# Shaping a minibinder interface against a phage coil-containing protein

The target was a coil-containing protein from an unclassified Caudoviricetes phage, possibly a single domain of it: MSALNKQIGGQHYKKGKIQPIELAYMLGQTPAFCKVAKYATRIKDAPVQQLKKAMHCIELDEELKDYAHLYCKVDNDFAWDMIAEFTENPDLRRVLYNMHCGYYTSALFFMEDMIEEEEKRKDE

The starting binder was a helical miniprotein of 81 residues: GLTPEEEAELEELSEQAENLANQQAPDGDTPLSRKQFIKTLDEVAKQIEALLKKYPSLLQSKAARRKLKSMWAKLEARVDQ

Modelled complex:
Amino acid sequence: MSALNKQIGGQHYKKGKIQPIELAYMLGQTPAFCKVAKYATRIKDAPVQQLKKAMHCIELDEELKDYAHLYCKVDNDFAWDMIAEFTENPDLRRVLYNMHCGYYTSALFFMEDMIEEEEKRKDE
Amino acid sequence: GLTPEEEAELEELSEQAENLANQQAPDGDTPLSRKQFIKTLDEVAKQIEALLKKYPSLLQSKAARRKLKSMWAKLEARVDQ
Repeated sequence: MSALNKQIGGQHYKKGKIQPIELAYMLGQTPAFCKVAKYATRIKDAPVQQLKKAMHCIELDEELKDYAHLYCKVDNDFAWDMIAEFTENPDLRRVLYNMHCGYYTSALFFMEDMIEEEEKRKDE
Repeated sequence: GLTPEEEAELEELSEQAENLANQQAPDGDTPLSRKQFIKTLDEVAKQIEALLKKYPSLLQSKAARRKLKSMWAKLEARVDQ
């Protein structure tokens, strides 16, 4: 059994979907990028809190990315396609693609928009 | 509200994004490649990043957020065709 198919603790993606750690490896991205992808897709029980954790990881990636010795550089059309395969959420696609491009102010902008939408749902 | 300067630059970027989203090959019959549309998206993404750094107050404007999301949605739709 592949390590990717093991499930511990009951949290699941559908079988056949790209996992956050796979996405980060495929794009040559940082651990913080992986955590953004993870927190932003695991929002069932505490959506605003999870998205705020993701936002913090965007800030961390901007601060720490110059320490990283990344594996590779991928073409942006490949990154776009893999991000689109990872999630159907257009806001999260925008967050991750802008992080990939190094546009952290834009990534934070779209993440804050996701948080605001979740806050509206809680207030209703 | 947005200042007149912020409004003008946001509108100029919106018009540029619209023109790029409607871009076609010179002969009108051949669609642009996905790489060309990704380059178009990347150009707008770069300009959005620069605008947000230049005017941090845009981060707090709901009108600016809607406009920037609309620009992205138009370009995304073109890339995904």

The site was mostly helical. It offered the aromatic side chains of Trp80, Tyr97, Tyr103, Phe109 and Phe110, a polar spot at Thr105 and Ser106, and charged residues including Asp77, Asp81, Arg94 and Asp113. The binder met it chiefly with helices 2 and 4.

All structures and effects described here came from computational prediction, and none was measured. In each round, the best binder so far, called the reference, was edited, and the variant replaced it only if it ranked higher.

## Round 1: Glutamate 49 to valine, aspartate 80 to serine

The binder's Glu49 hydrogen-bonded to the target backbone from Tyr104 to Ser106 and to the Thr105 and Ser106 side chains, while its Asp80 bonded to target Trp80. The predicted consequence of these edits for complex formation was a large loss.

Val49 touched only target Tyr103, and Ser80 had no steady partner. Valine's side chain cannot form hydrogen bonds, which probably mattered, although the two edits were not tested separately.

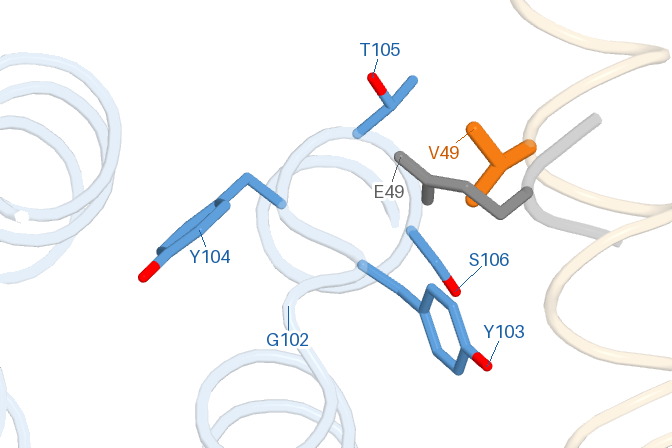
Glutamate 49 to valine, with the old side chain gray, the new one orange and target residues Gly102 to Ser106 blue. These views use one predicted model apiece and draw its polar contacts as dashes; the discussion ignores those that don't recur across predictions.

## Round 2: Arginine 65 to serine, lysine 69 to glutamate

On binder helix 4, Arg65 lay against target Phe109 and formed salt bridges with Glu112 and Asp113, while Lys69 paired with target Asp91 and Asp113. Incorporating both edits was predicted to reduce affinity sharply.

The variant could not be placed reliably on the target, so its contacts were unknown. Removing positive charges and adding a negative one opposite an acidic patch plausibly turned attraction into repulsion.

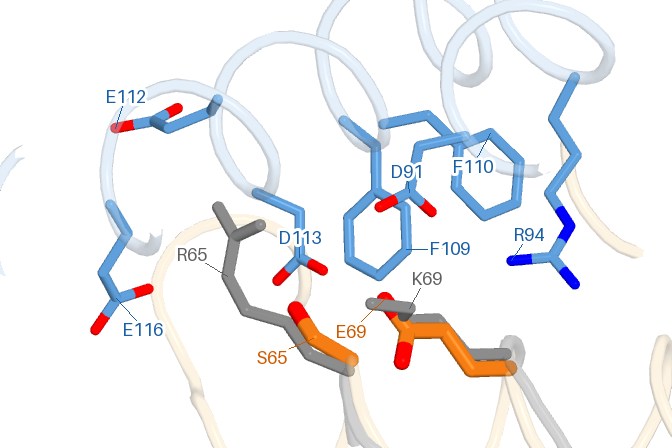
Arginine 65 to serine and lysine 69 to glutamate, overlaid on the reference pose near target Asp91, Phe109, Glu112 and Asp113.

## Round 3: Tryptophan 72 to aspartate

Trp72, on binder helix 4, nestled among target Trp80, Arg94, Asn98 and Phe110. Modelled against the target, the aspartate variant showed a large loss in affinity.

Asp72 formed a salt bridge with target Arg94 but reached none of the others. An ion pair apparently could not replace a broad ring filling this space.

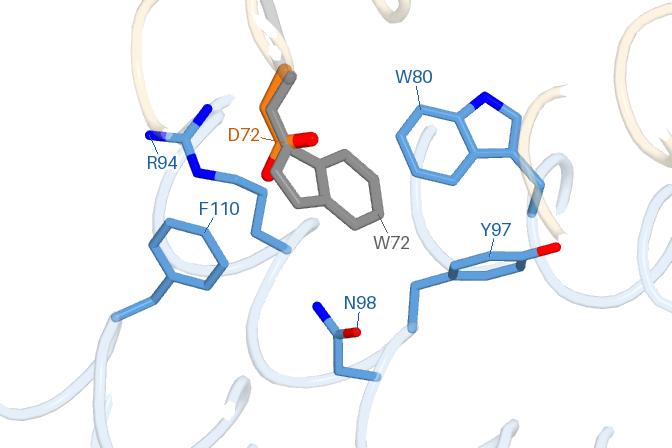
Tryptophan 72 to aspartate among target Trp80, Arg94, Tyr97, Asn98 and Phe110.

## Round 4: Leucine 52 to lysine

Leu52, on binder helix 2, rested against target Thr105, Ser106 and Phe109. The lysine variant was predicted to bind far less tightly than the reference.

Lys52 kept only Thr105, and binder Lys35 lost its salt bridge to target Asp75. A charged side chain was probably a poor cover for the nonpolar Phe109 ring.

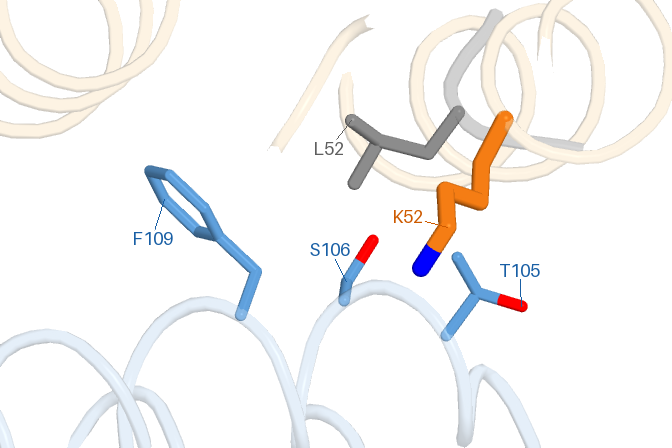
Leucine 52 to lysine beside target Thr105, Ser106 and Phe109.

## Round 5: Glutamate 49 to aspartate, lysine 62 to serine

Binder Glu49 held the hydrogen-bond network around target Thr105, whereas Lys62 on helix 4 had no lasting target contact. In predicted binding, the pair was neither a gain nor a loss, and it was not kept.

The shorter Asp49 still bonded to the target backbone at Thr105 and Ser106 and to the Ser106 side chain, which seemingly sufficed. Ser62 stayed out of the interface.

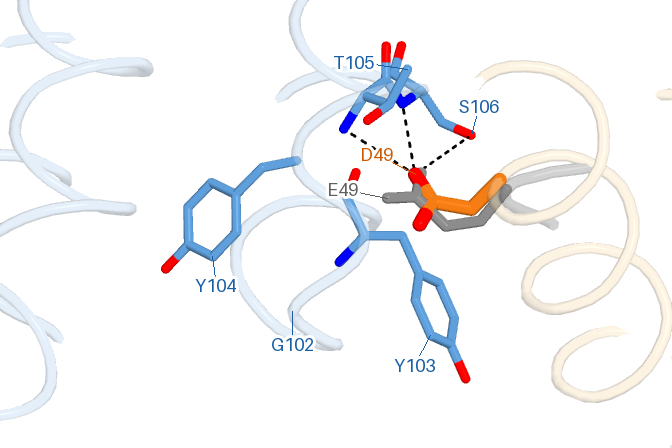
Glutamate 49 to aspartate facing target Gly102 to Ser106.

## Round 6: Arginine 34 to lysine, leucine 52 to arginine

On binder helix 2, Arg34 paired with target Asp81, and Leu52 covered target Thr105, Ser106 and Phe109. The computed effect on complex formation was a loss.

Lys34 preserved the salt bridge, but Arg52 touched only Thr105, and binder Lys35 lost its bridges to target Asp75 and Asp77. The resemblance to round 4 suggested position 52 as the cause, without proving it.

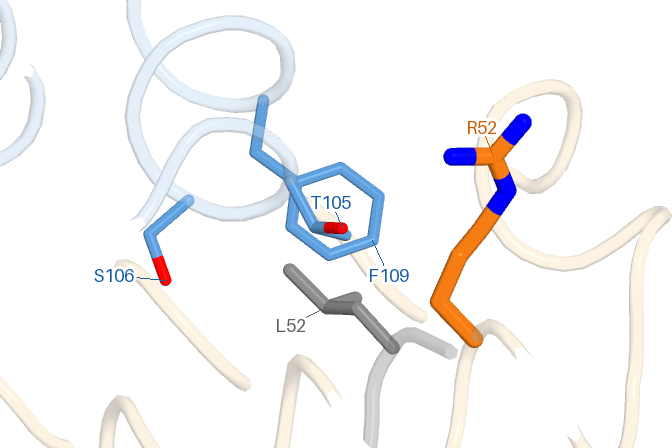
Leucine 52 to arginine near target Thr105, Ser106 and Phe109.

## Round 7: Leucine 68 to arginine, lysine 69 to arginine

On binder helix 4, Leu68 touched target Phe109, and Lys69 bridged target Asp91 and Asp113. Introducing the two arginines was expected to reduce affinity.

Arg68 reached target Phe109, Phe110 and Asp113, and Arg69 kept the salt bridges, but binder Trp72 lost contact with target Trp80. Bulky charged groups may have disturbed the aromatic cluster, outweighing the added contacts.

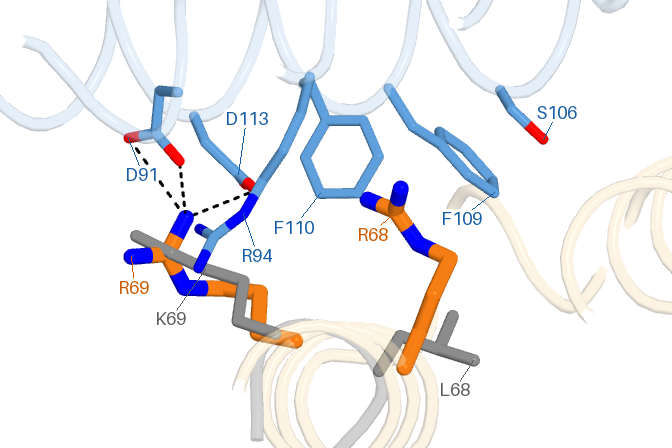
Leucine 68 and lysine 69 each changed to arginine, with target Asp91, Arg94, Phe109, Phe110 and Asp113.

## Round 8: Aspartate 42 to tyrosine

Asp42, on binder helix 2, hydrogen-bonded to target Asn76 and Tyr97. The variant showed essentially no change in computed affinity and was set aside.

Tyr42 lay against target Asn76, Cys101 and Tyr103 and hydrogen-bonded to Tyr103. One set of interactions seems to have been traded for another of similar worth.

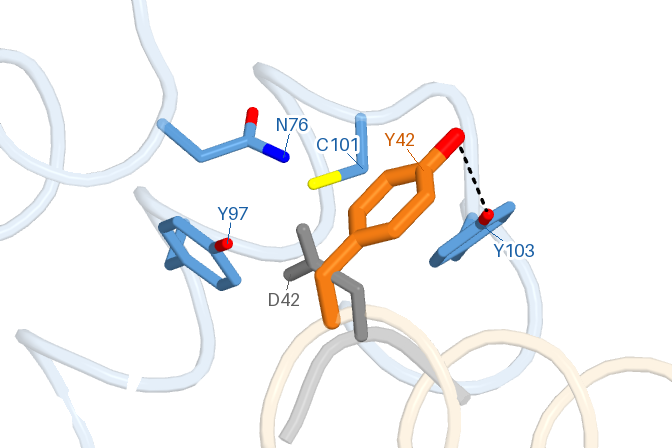
Aspartate 42 to tyrosine among target Asn76, Tyr97, Cys101 and Tyr103.

## Round 9: Leucine 52 to methionine

Binder Leu52 sat against target Thr105, Ser106 and Phe109. The methionine variant was predicted to bind about as tightly as the reference, which stayed in place.

Met52 retained the same neighbours. Unlike lysine or arginine, methionine is nonpolar and close to leucine in volume, which likely explained the tolerance.

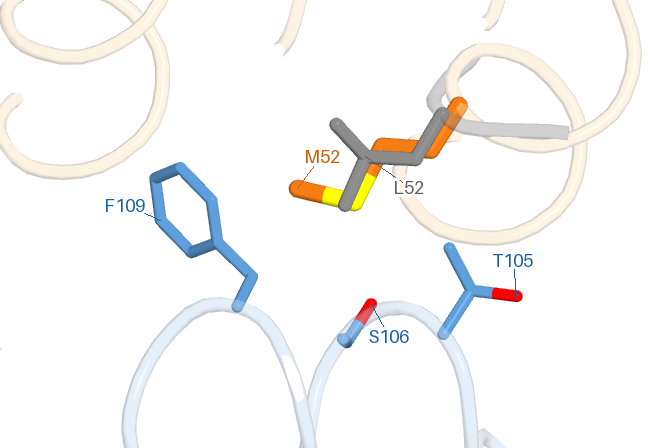
Leucine 52 to methionine beside target Thr105, Ser106 and Phe109.

## Round 10: Glutamate 49 to leucine, leucine 58 to tyrosine

Binder Glu49 bonded to target Tyr104, Thr105 and Ser106, while Leu58 on helix 3 only grazed target Phe109. In modelled binding, the pair was a long step backward.

Leu49 touched target Tyr103 and Thr105 without hydrogen bonding, and Tyr58 found no stable partner. As in round 1, this pointed to a need for polarity at position 49, though a second edit again clouded the inference.

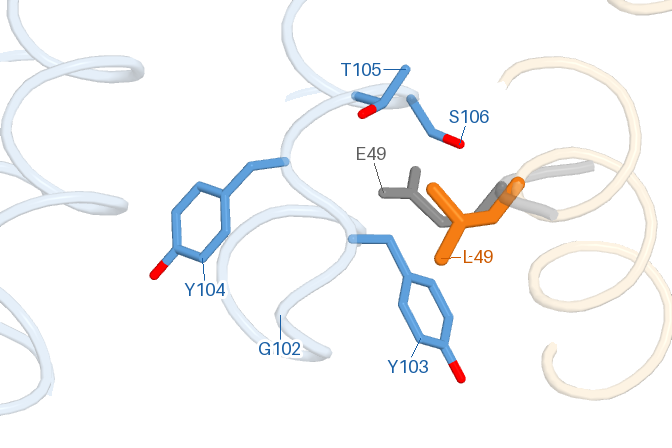
Glutamate 49 to leucine facing target Gly102 to Ser106.

## Round 11: Leucine 68 to isoleucine

Binder Leu68 contacted only Phe109 on the target. The predicted consequence of this edit for complex formation was a gain, and the variant became the reference.

Ile68 touched both target Phe109 and Phe110. Moving the branch nearer the backbone may have fitted these rings better, without the charge that arginine had brought.

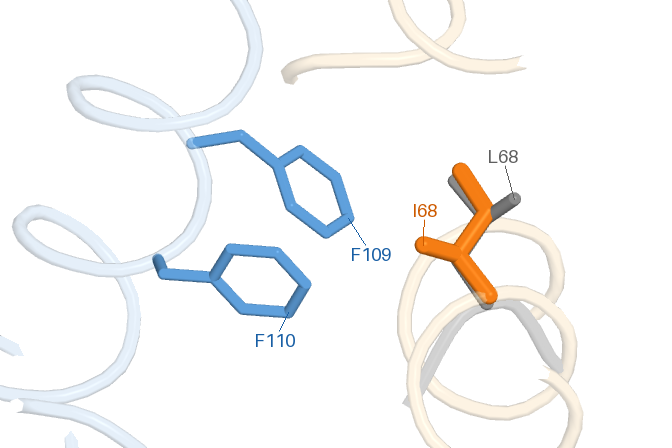
Leucine 68 to isoleucine against target Phe109 and Phe110.

## Round 12: Isoleucine 38 to methionine, leucine 59 to serine

Ile38, on binder helix 2, touched target Asn76, Asp77 and Trp80, and Leu59, on helix 3, touched target Thr105 and Phe109. Incorporating both edits was predicted to boost affinity, so they joined Ile68 in the reference.

Met38 exchanged Asn76 for target Tyr97, while Ser59 merely brushed the surface. Binder Asp80 gained a salt bridge to target Arg93, though Ile68 lost target Phe110. Methionine's flexible reach into the aromatic patch may have helped, but neither edit could be credited alone.

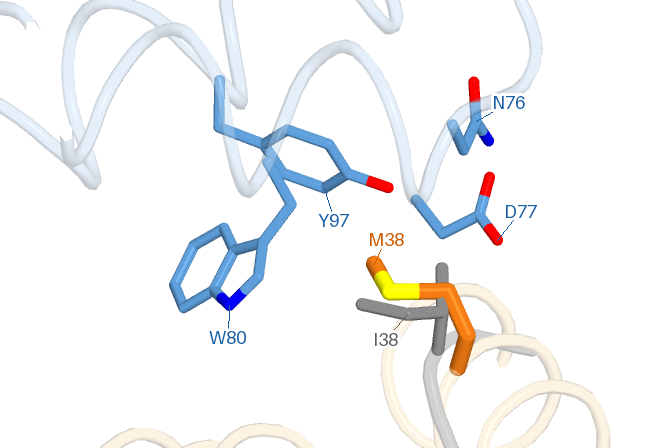
Isoleucine 38 to methionine among target Asn76, Asp77, Trp80 and Tyr97.

## Round 13: Arginine 65 to lysine

Binder Arg65 leaned on target Phe109, bonded to its backbone and paired with Glu112 and Asp113. The variant showed no clear change in modelled affinity and was not adopted.

Lys65 still touched Phe109 and paired instead with target Glu116. This acidic patch apparently accepted either long, positive side chain.

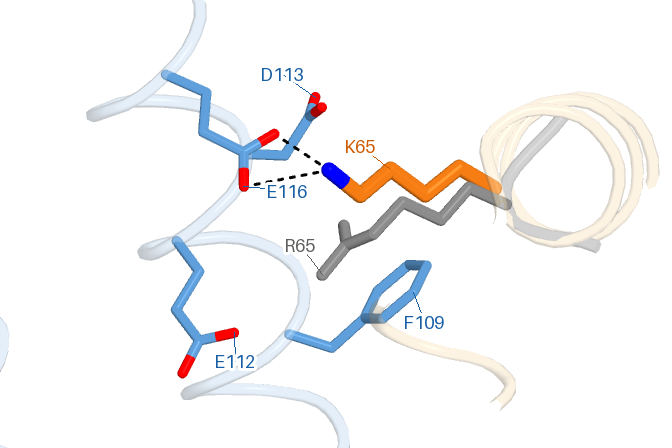
Arginine 65 to lysine near target Phe109, Glu112, Asp113 and Glu116.

## Round 14: Glutamate 76 to tyrosine

Glu76, on binder helix 4, touched target Trp80 and formed a salt bridge with Arg94. The tyrosine variant was predicted to bind less tightly than the reference.

Tyr76 lay against target Trp80, Arg93 and Arg94, but the salt bridge vanished, as did the hydrogen bond from binder Asp80 to Trp80. The extra packing probably failed to repay those losses.

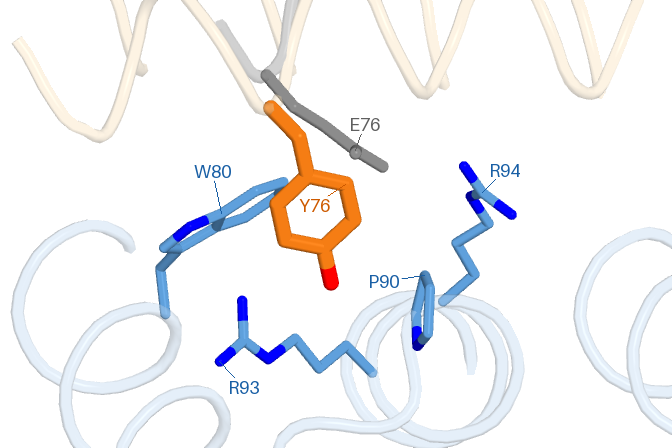
Glutamate 76 to tyrosine beside target Trp80, Pro90, Arg93 and Arg94.

## Round 15: Leucine 52 to arginine

Binder Leu52 still rested on target Thr105, Ser106 and Phe109, and this time arginine was introduced alone. In predicted binding, it was a large step backward.

Arg52 kept these neighbours and added hydrogen bonds to Ser106, so its own contacts did not explain the result. Partly burying a charge may have been costly, and elsewhere binder Asp80 lost its bridge to target Arg93.

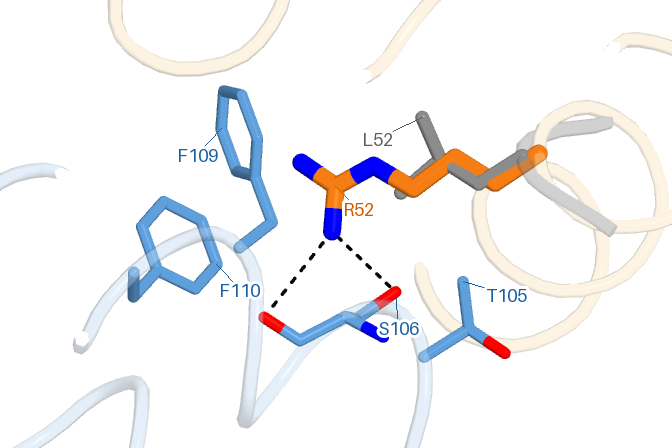
Leucine 52 to arginine with target Thr105, Ser106, Phe109 and Phe110.

## Round 16: Glutamate 49 to glutamine

Binder Glu49 accepted hydrogen bonds from target Tyr104, Thr105 and Ser106. The edit made no appreciable difference to predicted complex formation, and glutamate stayed.

Gln49 still bonded to the Thr105 and Ser106 backbone and the Thr105 side chain. Together with the aspartate, valine and leucine variants, this suggested that hydrogen bonding mattered more here than charge.

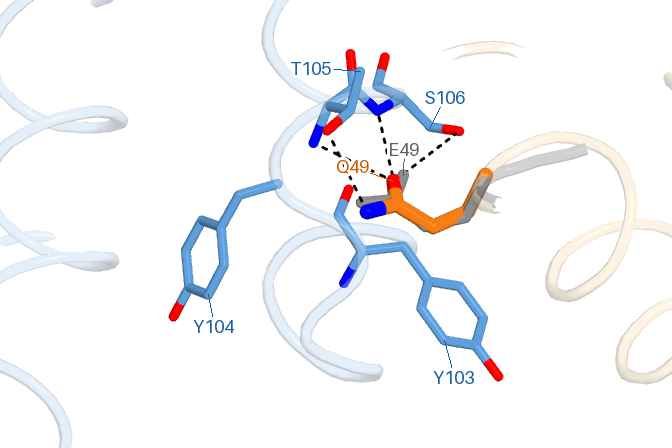
Glutamate 49 to glutamine facing target Tyr103 to Ser106.

## Round 17: Leucine 41 to histidine, serine 59 to glycine

Leu41, on binder helix 2, touched target Trp80, and binder Ser59 skimmed target Phe109 and Glu112. Making both edits was expected to reduce affinity, and neither was kept.

His41 reached target Trp80 and Tyr97, while Gly59 remained marginal, so the contacts gave no clear explanation. Histidine may have been too polar for this patch, or glycine may have loosened helix 3.

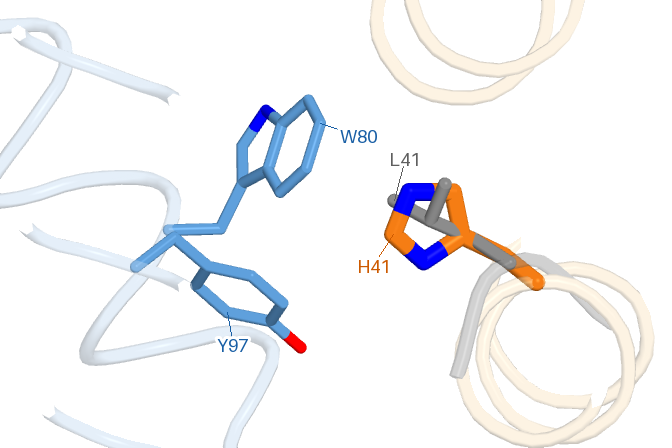
Leucine 41 to histidine beside target Trp80 and Tyr97.

## The final design

The best design came from round 12 and ranked above the start in predicted binding. It carried isoleucine 38 to methionine, leucine 59 to serine and leucine 68 to isoleucine.

Its sequence was: GLTPEEEAELEELSEQAENLANQQAPDGDTPLSRKQFMKTLDEVAKQIEALLKKYPSLSQSKAARRKIKSMWAKLEARVDQ

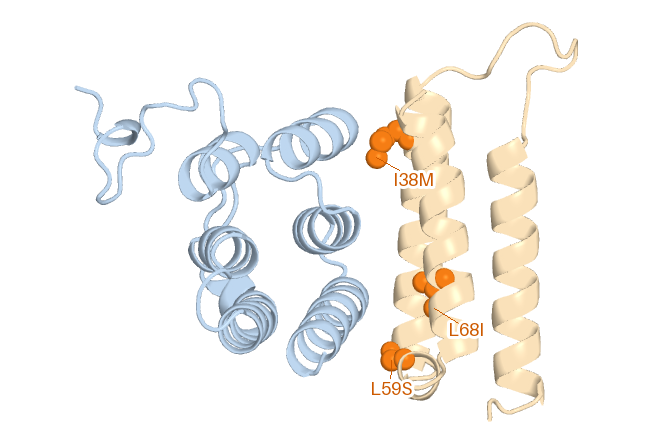
The final complex, with the target pale blue, the binder pale orange and side chains that differ from the start as orange spheres.

## What this target wants from a binder

The predictions favored nonpolar cover for the target's aromatic residues: tryptophan at binder position 72, leucine or methionine at 52 and isoleucine at 68. Methionine at 38 and leucine at 41 also appeared suitable, though each was tested only alongside an edit at 59.

Around this core, they favored a hydrogen-bond acceptor at 49 (glutamate, aspartate or glutamine), positive side chains at 65 and 69 facing the target's acidic patch, and glutamate at 76 opposite target Arg94. Position 42 accepted either aspartate or tyrosine.

They disfavored positive charge at 52, aspartate at 72 and tyrosine at 76, along with variants that made 49 nonpolar, put arginine at both 68 and 69, or stripped the positive charge from 65 and 69.